# Editing a minibinder against UPF0237 protein BL1209.1

The target is UPF0237 protein BL1209.1 from Bifidobacterium longum.

Target sequence: MNKAIITVVGQDTVGIIARVCTYLSQHNVNVLDISQTIIDGYFNMMMIVDYANADKDFGAMVGNLEDLGDDIGVRIRCQREEIFTKMHRI

Starting binder sequence: ESFIERFMKKLKKLVKNGASKKELRKLMNELEKKFDKEARELFRKIRNGDSEAKKELIKAVQEFMKFVKFYQKAMNQ

Predicted starting complex, target first:
């Protein structure tokens, strides 16, 4: 319900991981799981987060993360983890 | 004692001693660089099948996030 998937994709540069985690900490978003790899020099990271205690609404969080990605030079997307709930209904 | 715990002790000492916001920001920048490097090493181990490295990474992320909260509180004073 209050879980989201954050994906970070783009040119691999120093500080990406720290900057994303800093944003999440500032806004009370808890990190539940992380995976990351490098494919052909491209940085690719996925995080599962719990935003139940976030101090921003979800739409604002999505926009702020997109803006952070623009500052870093990567694409950051954030979407709710509704797939598990919908799959359960099928 | 983790490296982030050492950074936290240093941060608390700087705050207690009235260090400037510039000095606090310098420490934050140092931790960000070290955290990013160490997290990437743990990711490498995870990709190579080290299940303990995942636990270490989550713990390090949580410790880093606690440092950020203390740091932001100090910067807002």
């Amino acid at each position: 319900m209050n879980k989201a998937i954050i994906t970070v994709v783009g040119q691999d540069t120093v500080g990406i991981i720290a900057r994303v985690c800093t944003y999440l900490s500032q806004h009370n978003v808890n990190v539940l799981d992380i995976s990351q790899t490098i494919i052909d020099g491209y940085f690719n990271m996925m995080m599962i987060v719990d935003y139940a205690n976030a101090d921003k609404d979800f739409g604002a969080m999505v926009g702020n993360l997109e803006d952070l990605g623009d500052d870093i030079g990567v694409r950051i997307r954030c979407q709710r983890e509704e797939i598990f709930t919908k799959m359960h209904r099928i | 004692e983790s490296f982030i715990e050492r950074f936290m002790k240093k941060l608390k000492k700087l705050v207690k001693n009235g260090a400037s916001k510039k000095e606090l920001r310098k420490l934050m920048n140092e931790l960000e660089k070290k955290f990013d490097k160490e997290a990437r090493e743990l990711f490498r181990k995870i990709r190579n099948g080290d299940s303990e490295a995942k636990k270490e990474l989550i713990k390090a992320v949580q410790e880093f996030m606690k440092f950020v909260k203390f740091y932001q509180k100090a910067m807002n004073q």

All structures and binding effects here are computed rather than measured, so they may be mistaken.

## The central contacts and the Ser25 patch

Step 1 makes three binder edits: Phe43→Leu in helix 2, and Val61→Met and Phe64→Ile in helix 3. Predicted affinity is far lower. In the starting design, binder Phe43 rests against target Ile17 and the strand from Ile34 to Gln36, Val61 meets target Val31 and Ile34, and Phe64 covers target Ala18, Cys21 and Thr22. The edited binder cannot be placed reliably, so there are no new contacts to explain the loss. The starting design remains the parent, the best design so far and the basis for the next edits.

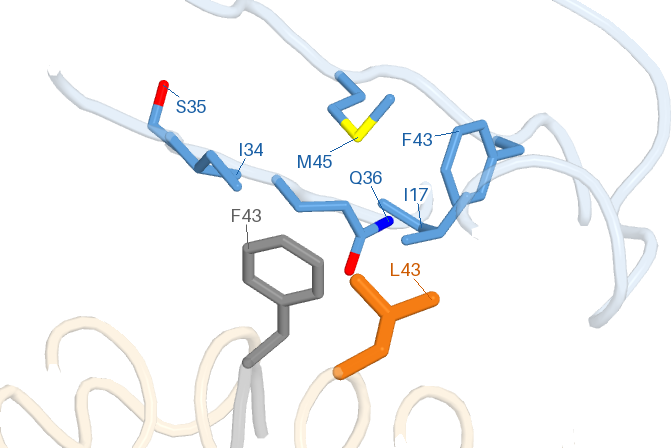
Binder Phe43→Leu near target Ile17, Ile34 and Gln36, with the old side chain gray, the new one orange and target residues blue. These views use one predicted model apiece and draw its polar contacts as dashes; the text goes by what most predictions agree on, which may be fewer bonds.

Step 2 changes helix 3 with Met65→Gln and Lys69→Arg. The predicted effect is positive, and this becomes the parent. Met65 lay against target Leu24, Ser25 and Val31. Gln65 stays beside the latter two while hydrogen bonding to Ser25 and the backbone of Val29 and Val31. Arg69 keeps lysine's bond to the target's Ser25 backbone and trades Asn28 for Asn30 and the Val29 backbone. This patch seems to suit side chains that can pair with several exposed polar groups at once, though the step does not separate the two edits.

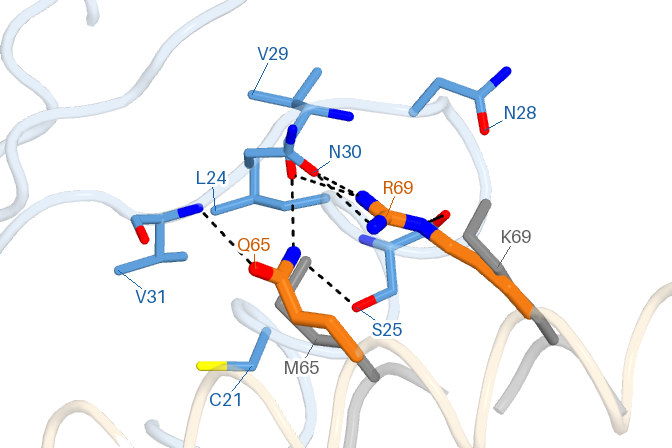
Binder Met65→Gln and Lys69→Arg beside target Ser25, Val29, Asn30 and Val31.

Step 3 combines Phe43→Tyr with Ile58→Phe and Phe64→Gln in helix 3, and it ranks far worse than the parent. Tyr43 leaves target Ile34 and Ser35 for Met45 and the target's own Phe43, and bonds to the Asn44 backbone. Phe58 adds target Leu32 to its Asp33 contact, while Gln64 bonds to target Thr22 and Ser25. Elsewhere, binder Asp36 and Arg47 lose bonds to target Ile17 and Gln36, respectively. The new polar contacts may not repay the disturbance to the existing fit.

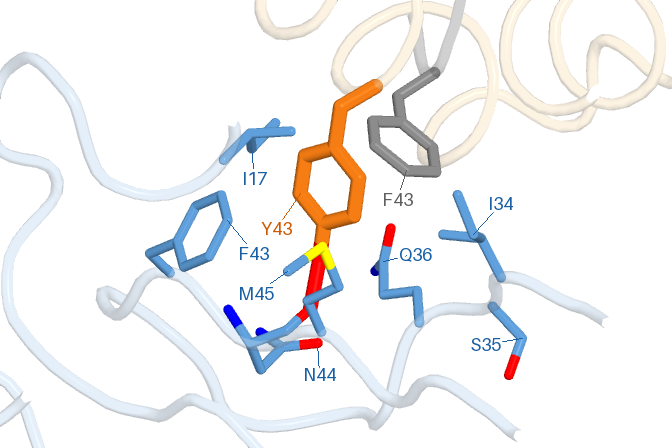
Binder Phe43→Tyr among target Ile17, Gln36, Phe43, Asn44 and Met45.

Step 4 introduces Asp36→Asn in helix 2, along with the reversions Gln65→Met and Arg69→Lys. Predicted affinity decreases sharply. Asp36 bonds to the backbone of target Gly15, Ile17 and Ala18 at the start of a helix, where free NH groups typically welcome a negative charge. Neutral Asn36 only touches target Val14. The reversions also give up the bonds to target Val29, Asn30 and Val31. Because this loss exceeds the gain in step 2, Asn36 probably carries a cost of its own.

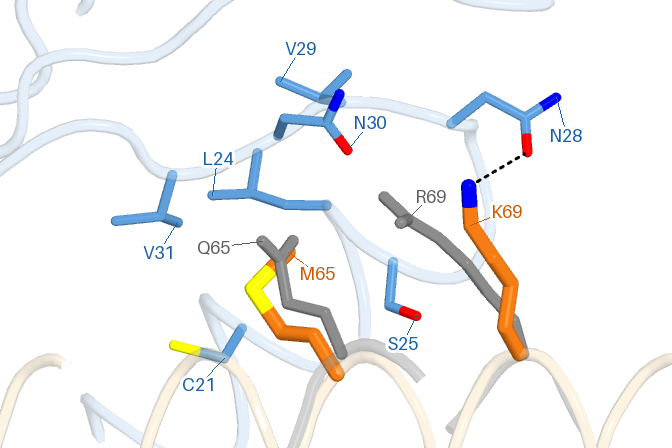
Binder Gln65→Met and Arg69→Lys near target Ser25, Asn28 and Val31.

## Between the target's helix and strands

With Glu41→Arg, Phe43→Leu and Val61→Ile, step 5 gives a poorer predicted binder. Position 41, in helix 2, has no lasting target contact in either form. Leu43 keeps target Ile17 and Gln36 and gains target Phe43, but lets go of Ile34 and Ser35. The larger Ile61 reaches beyond target Val31 to Cys21 and Ile34, while binder Arg47 loses its bond to Gln36 and its contact with Thr37. A looser hold along that target strand could explain the decline.

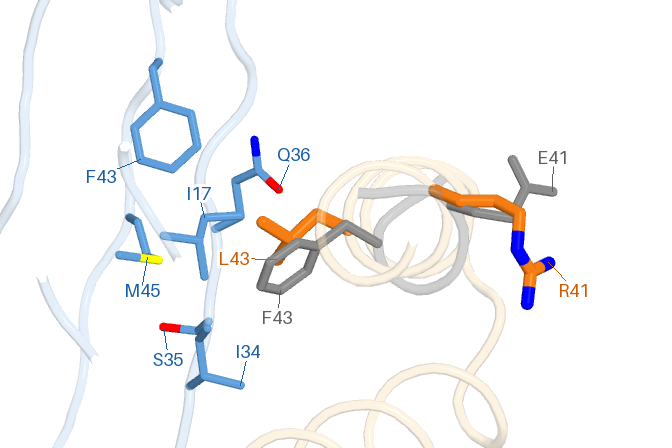
Binder Phe43→Leu and Glu41→Arg, shown with target Ile17, Ile34, Ser35 and Gln36.

Step 6 tries Phe43→Tyr, Val61→Trp and Gln65→His, and the predicted effect is strongly negative. Tyr43 keeps target Ile17 and Ile34 but loses Ser35. Where valine touched target Val31, Trp61 also spreads across Cys21, Leu24, Ser25 and Asn30. His65 still bonds to target Ser25 but lacks glutamine's links to the Val29 and Val31 backbone. The added bulk may displace useful interactions even as it covers more surface.

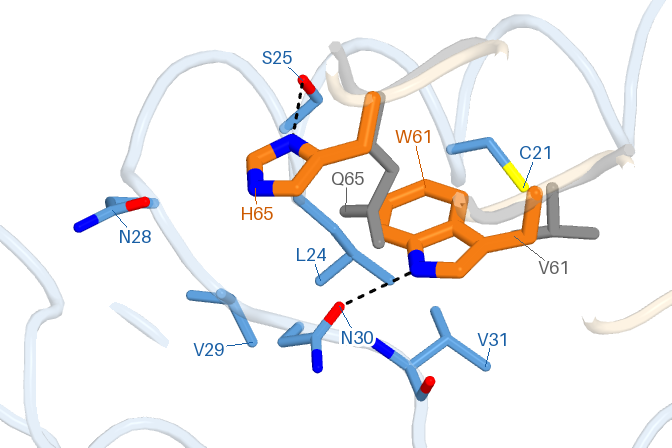
Binder Gln65→His and Val61→Trp against target Cys21, Ser25, Asn30 and Val31.

Step 7 brings Lys37→Arg and Ile46→Ala in helix 2, plus Phe64→Tyr. Predicted affinity is slightly higher, and all three edits enter the parent. Positions 37 and 46 make no consistent contact with the target before or after. Tyr64 keeps a ring against target Cys21 and Thr22 and adds a hydrogen bond to Thr22. Gaining a bond while preserving the ring is a plausible benefit, although the other edits could contribute indirectly.

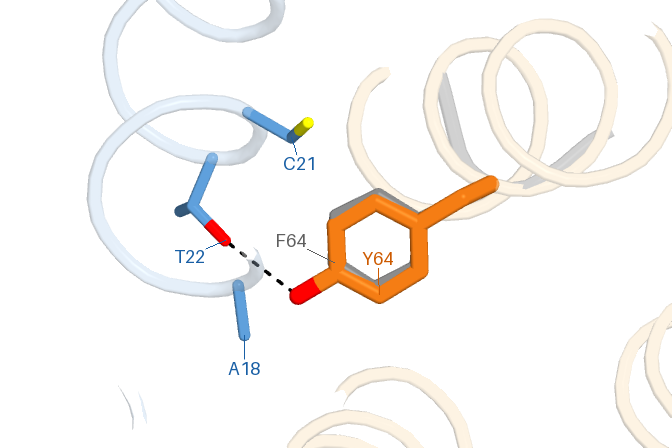
Binder Phe64→Tyr beside target Ala18, Cys21 and Thr22.

## Around the ends of the target's helix

In step 8, the edits are Asp36→Tyr and Arg47→Ser in helix 2 and Gln72→Ser in helix 3. The design ranks much worse. Of aspartate's backbone bonds, Tyr36 retains only that to target Gly15. Ser47 bonds to target Gln36 but no longer reaches Ile38, and the short Ser72 loses touch with target Gln26. Binder Arg40 also drops its bond to the target's Thr13 backbone. As in step 4, weaker capping of the target helix is a likely part of the cost.

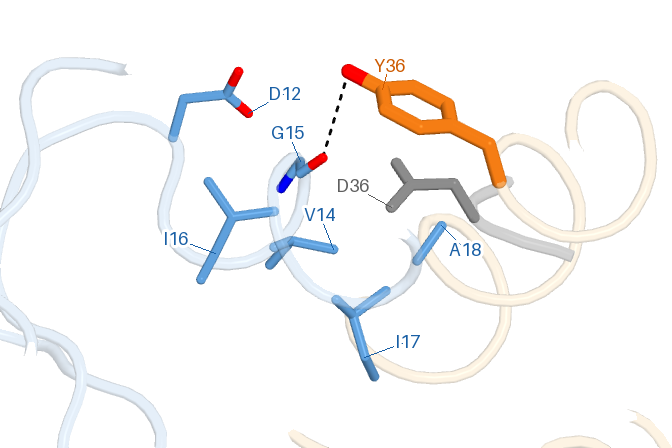
Binder Asp36→Tyr near target Gly15, Ile16, Ile17 and Ala18.

Step 9 makes Glu5→Ala in helix 1, Glu32→Ala in helix 2 and Arg69→Lys. Predicted affinity decreases a little. Position 5 does not engage the target, and position 32 only grazes it with either side chain. Lys69 holds on to target Asn30 but lacks arginine's bonds to the Ser25 and Val29 backbone. Arginine's broad guanidinium group may bridge these partners more readily than lysine's single amine.

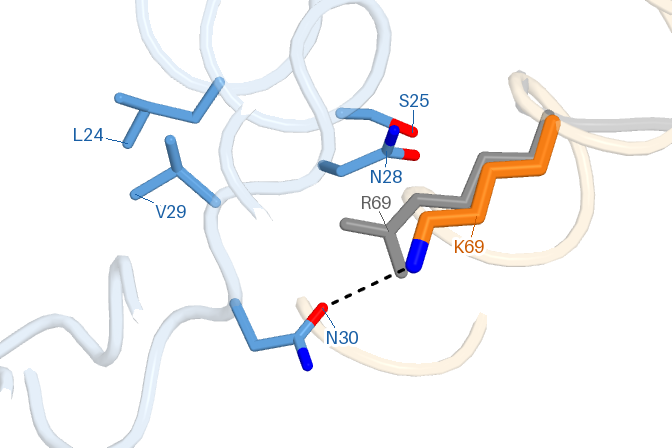
Binder Arg69→Lys beside target Ser25, Val29 and Asn30.

Phe43→Arg, Ile58→His and Arg69→Ser make up step 10, which yields a far poorer predicted binder. In the parent, these positions meet the target's Ile17, Ile34 and Met45 cluster, its Asp33 and its Ser25 patch, respectively. No dependable arrangement emerges for the variant, so any explanation is tentative. Arg43 would put a charge among nonpolar side chains, and Ser69 is probably too short to replace arginine's bonds.

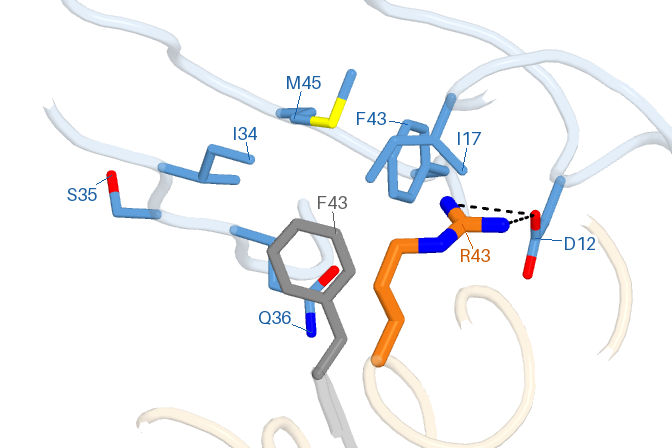
Binder Phe43→Arg, shown with target Ile17, Ile34, Gln36 and Met45.

Step 11 pairs Asp36→Trp with Val68→Gln in helix 3. The predicted effect is large and negative. The parent's Asp36 caps the target helix and its Val68 leans on target Ser25, but where the edited binder sits is uncertain. Tryptophan is bulky and cannot accept hydrogen bonds as a carboxylate does, which would fit the earlier losses at position 36. Gln68 may share the responsibility.

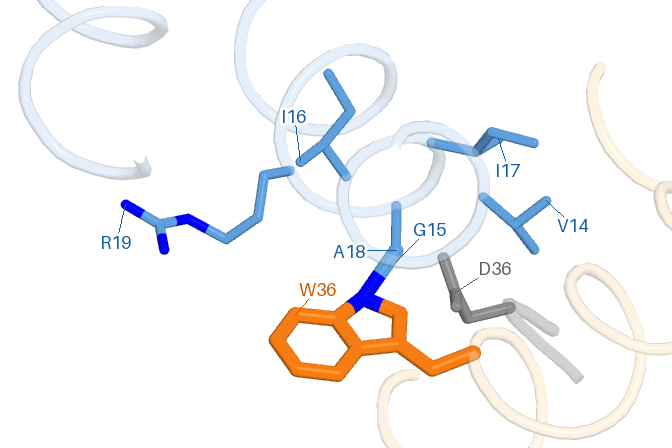
Binder Asp36→Trp, shown with the target stretch from Val14 to Arg19.

## Along the target's strands

Step 12 combines Val15→Leu in helix 1 with Glu32→Gly and Phe43→Leu. Predicted affinity increases slightly, making this the new parent. Position 15 stays out of the interface, and position 32 still only brushes target Ala18. Leu43 preserves the contacts with target Ile34, Ser35, Gln36 and Met45 but gives up Ile17, which binder Arg40 now touches. Asp36 gains a bond to the target's Ile16 backbone. Leu43 also appeared in the losses of steps 1 and 5, so it seems tolerable, with the result depending on the accompanying edits.

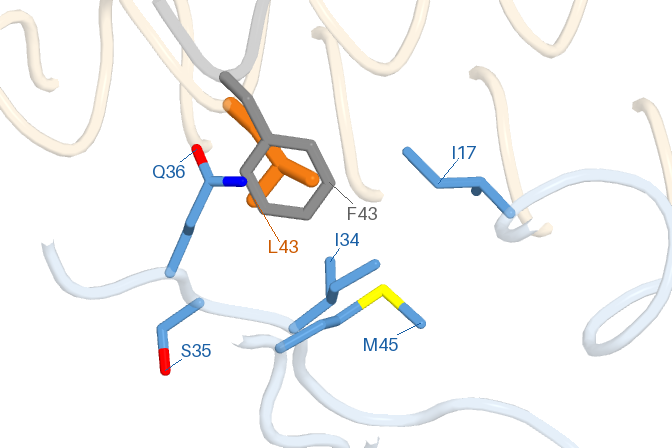
Binder Phe43→Leu among target Ile17, Ile34, Ser35, Gln36 and Met45.

Step 13 applies Arg47→Ile and Gln65→Phe, and predicted affinity is much lower. Arg47 bonded to target Gln36 and extended along Thr37 and Ile38, whereas Ile47 merely touches Gln36. Phe65 covers a broad target area including Cys21, Leu24 and Val31, but makes none of glutamine's hydrogen bonds. Together with the methionine and histidine variants, this suggests that bonds to the Val29 and Val31 backbone matter more here than coverage.

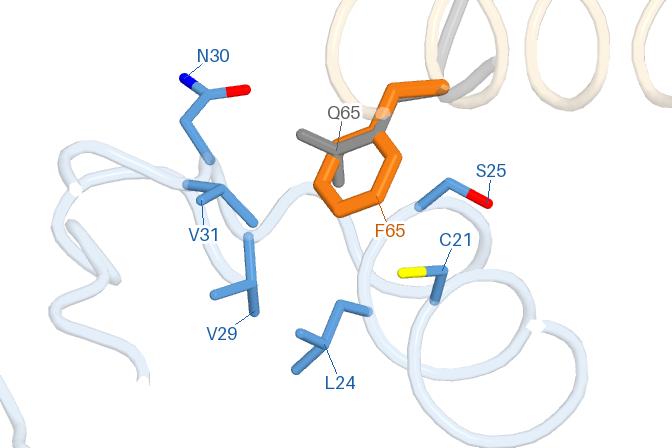
Binder Gln65→Phe against target Cys21, Leu24, Ser25 and Val31.

Step 14 edits helix 2 with Phe35→Leu and Arg47→Phe. The design ranks about the same, and the parent is kept. Phe35 lay against target Ile17, Ala18 and Cys21, while Leu35 just skims Ala18. Of arginine's target partners, Phe47 retains only Thr37. The contacts do not explain why so little changes, though gains elsewhere, such as binder Val61 meeting target Cys21, might compensate.

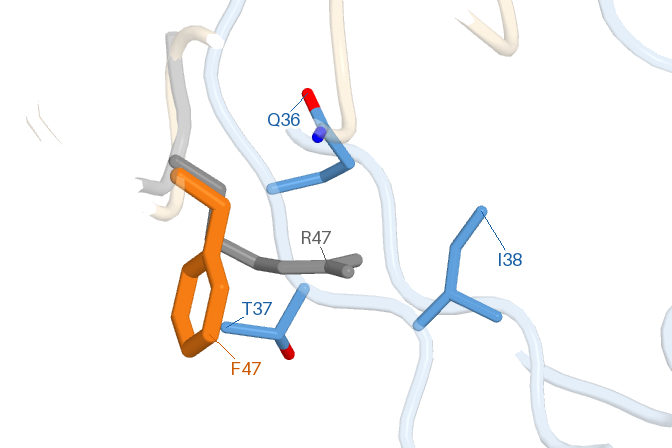
Binder Arg47→Phe beside target Gln36, Thr37 and Ile38.

## The whole interface

The best design comes from step 12 and ranks far better than the start, with a confidently predicted interface. It carries Val15→Leu, Glu32→Gly, Lys37→Arg, Phe43→Leu, Ile46→Ala, Phe64→Tyr, Met65→Gln and Lys69→Arg.

Final binder sequence: ESFIERFMKKLKKLLKNGASKKELRKLMNELGKKFDREARELLRKARNGDSEAKKELIKAVQEYQKFVRFYQKAMNQ

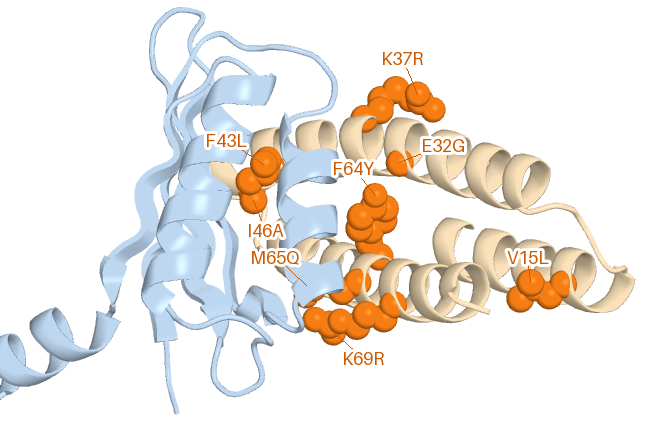
The final complex, with the target pale blue, the binder pale orange and side chains that differ from the start as orange spheres.

On binder helix 2, the predictions favor aspartate at 36 to cap the target helix, with Arg40 nearby forming a salt bridge to target Asp12. Position 43 suits a nonpolar side chain, leucine or phenylalanine, against the target's Ile34 to Gln36 strand. Positions 35 and 47 appear to allow some variation.

On helix 3, they favor glutamine at 65 and arginine at 69, bonding to target Ser25 and the Val29 to Val31 stretch. They also lean toward a compact valine at 61 and an aromatic ring at 64, perhaps best as tyrosine. Binder Lys54 pairs with target Asp33 and Leu57 rests on target Ile34, though these two, like Arg40, are never varied.

Because the edits come in groups, single-residue lessons remain inferences. With that caveat, the predictions argue against replacing Asp36 or Gln65, putting tyrosine or arginine at 43, or enlarging Val61, and they generally favor keeping hydrogen bonds to the target's backbone over adding bulk.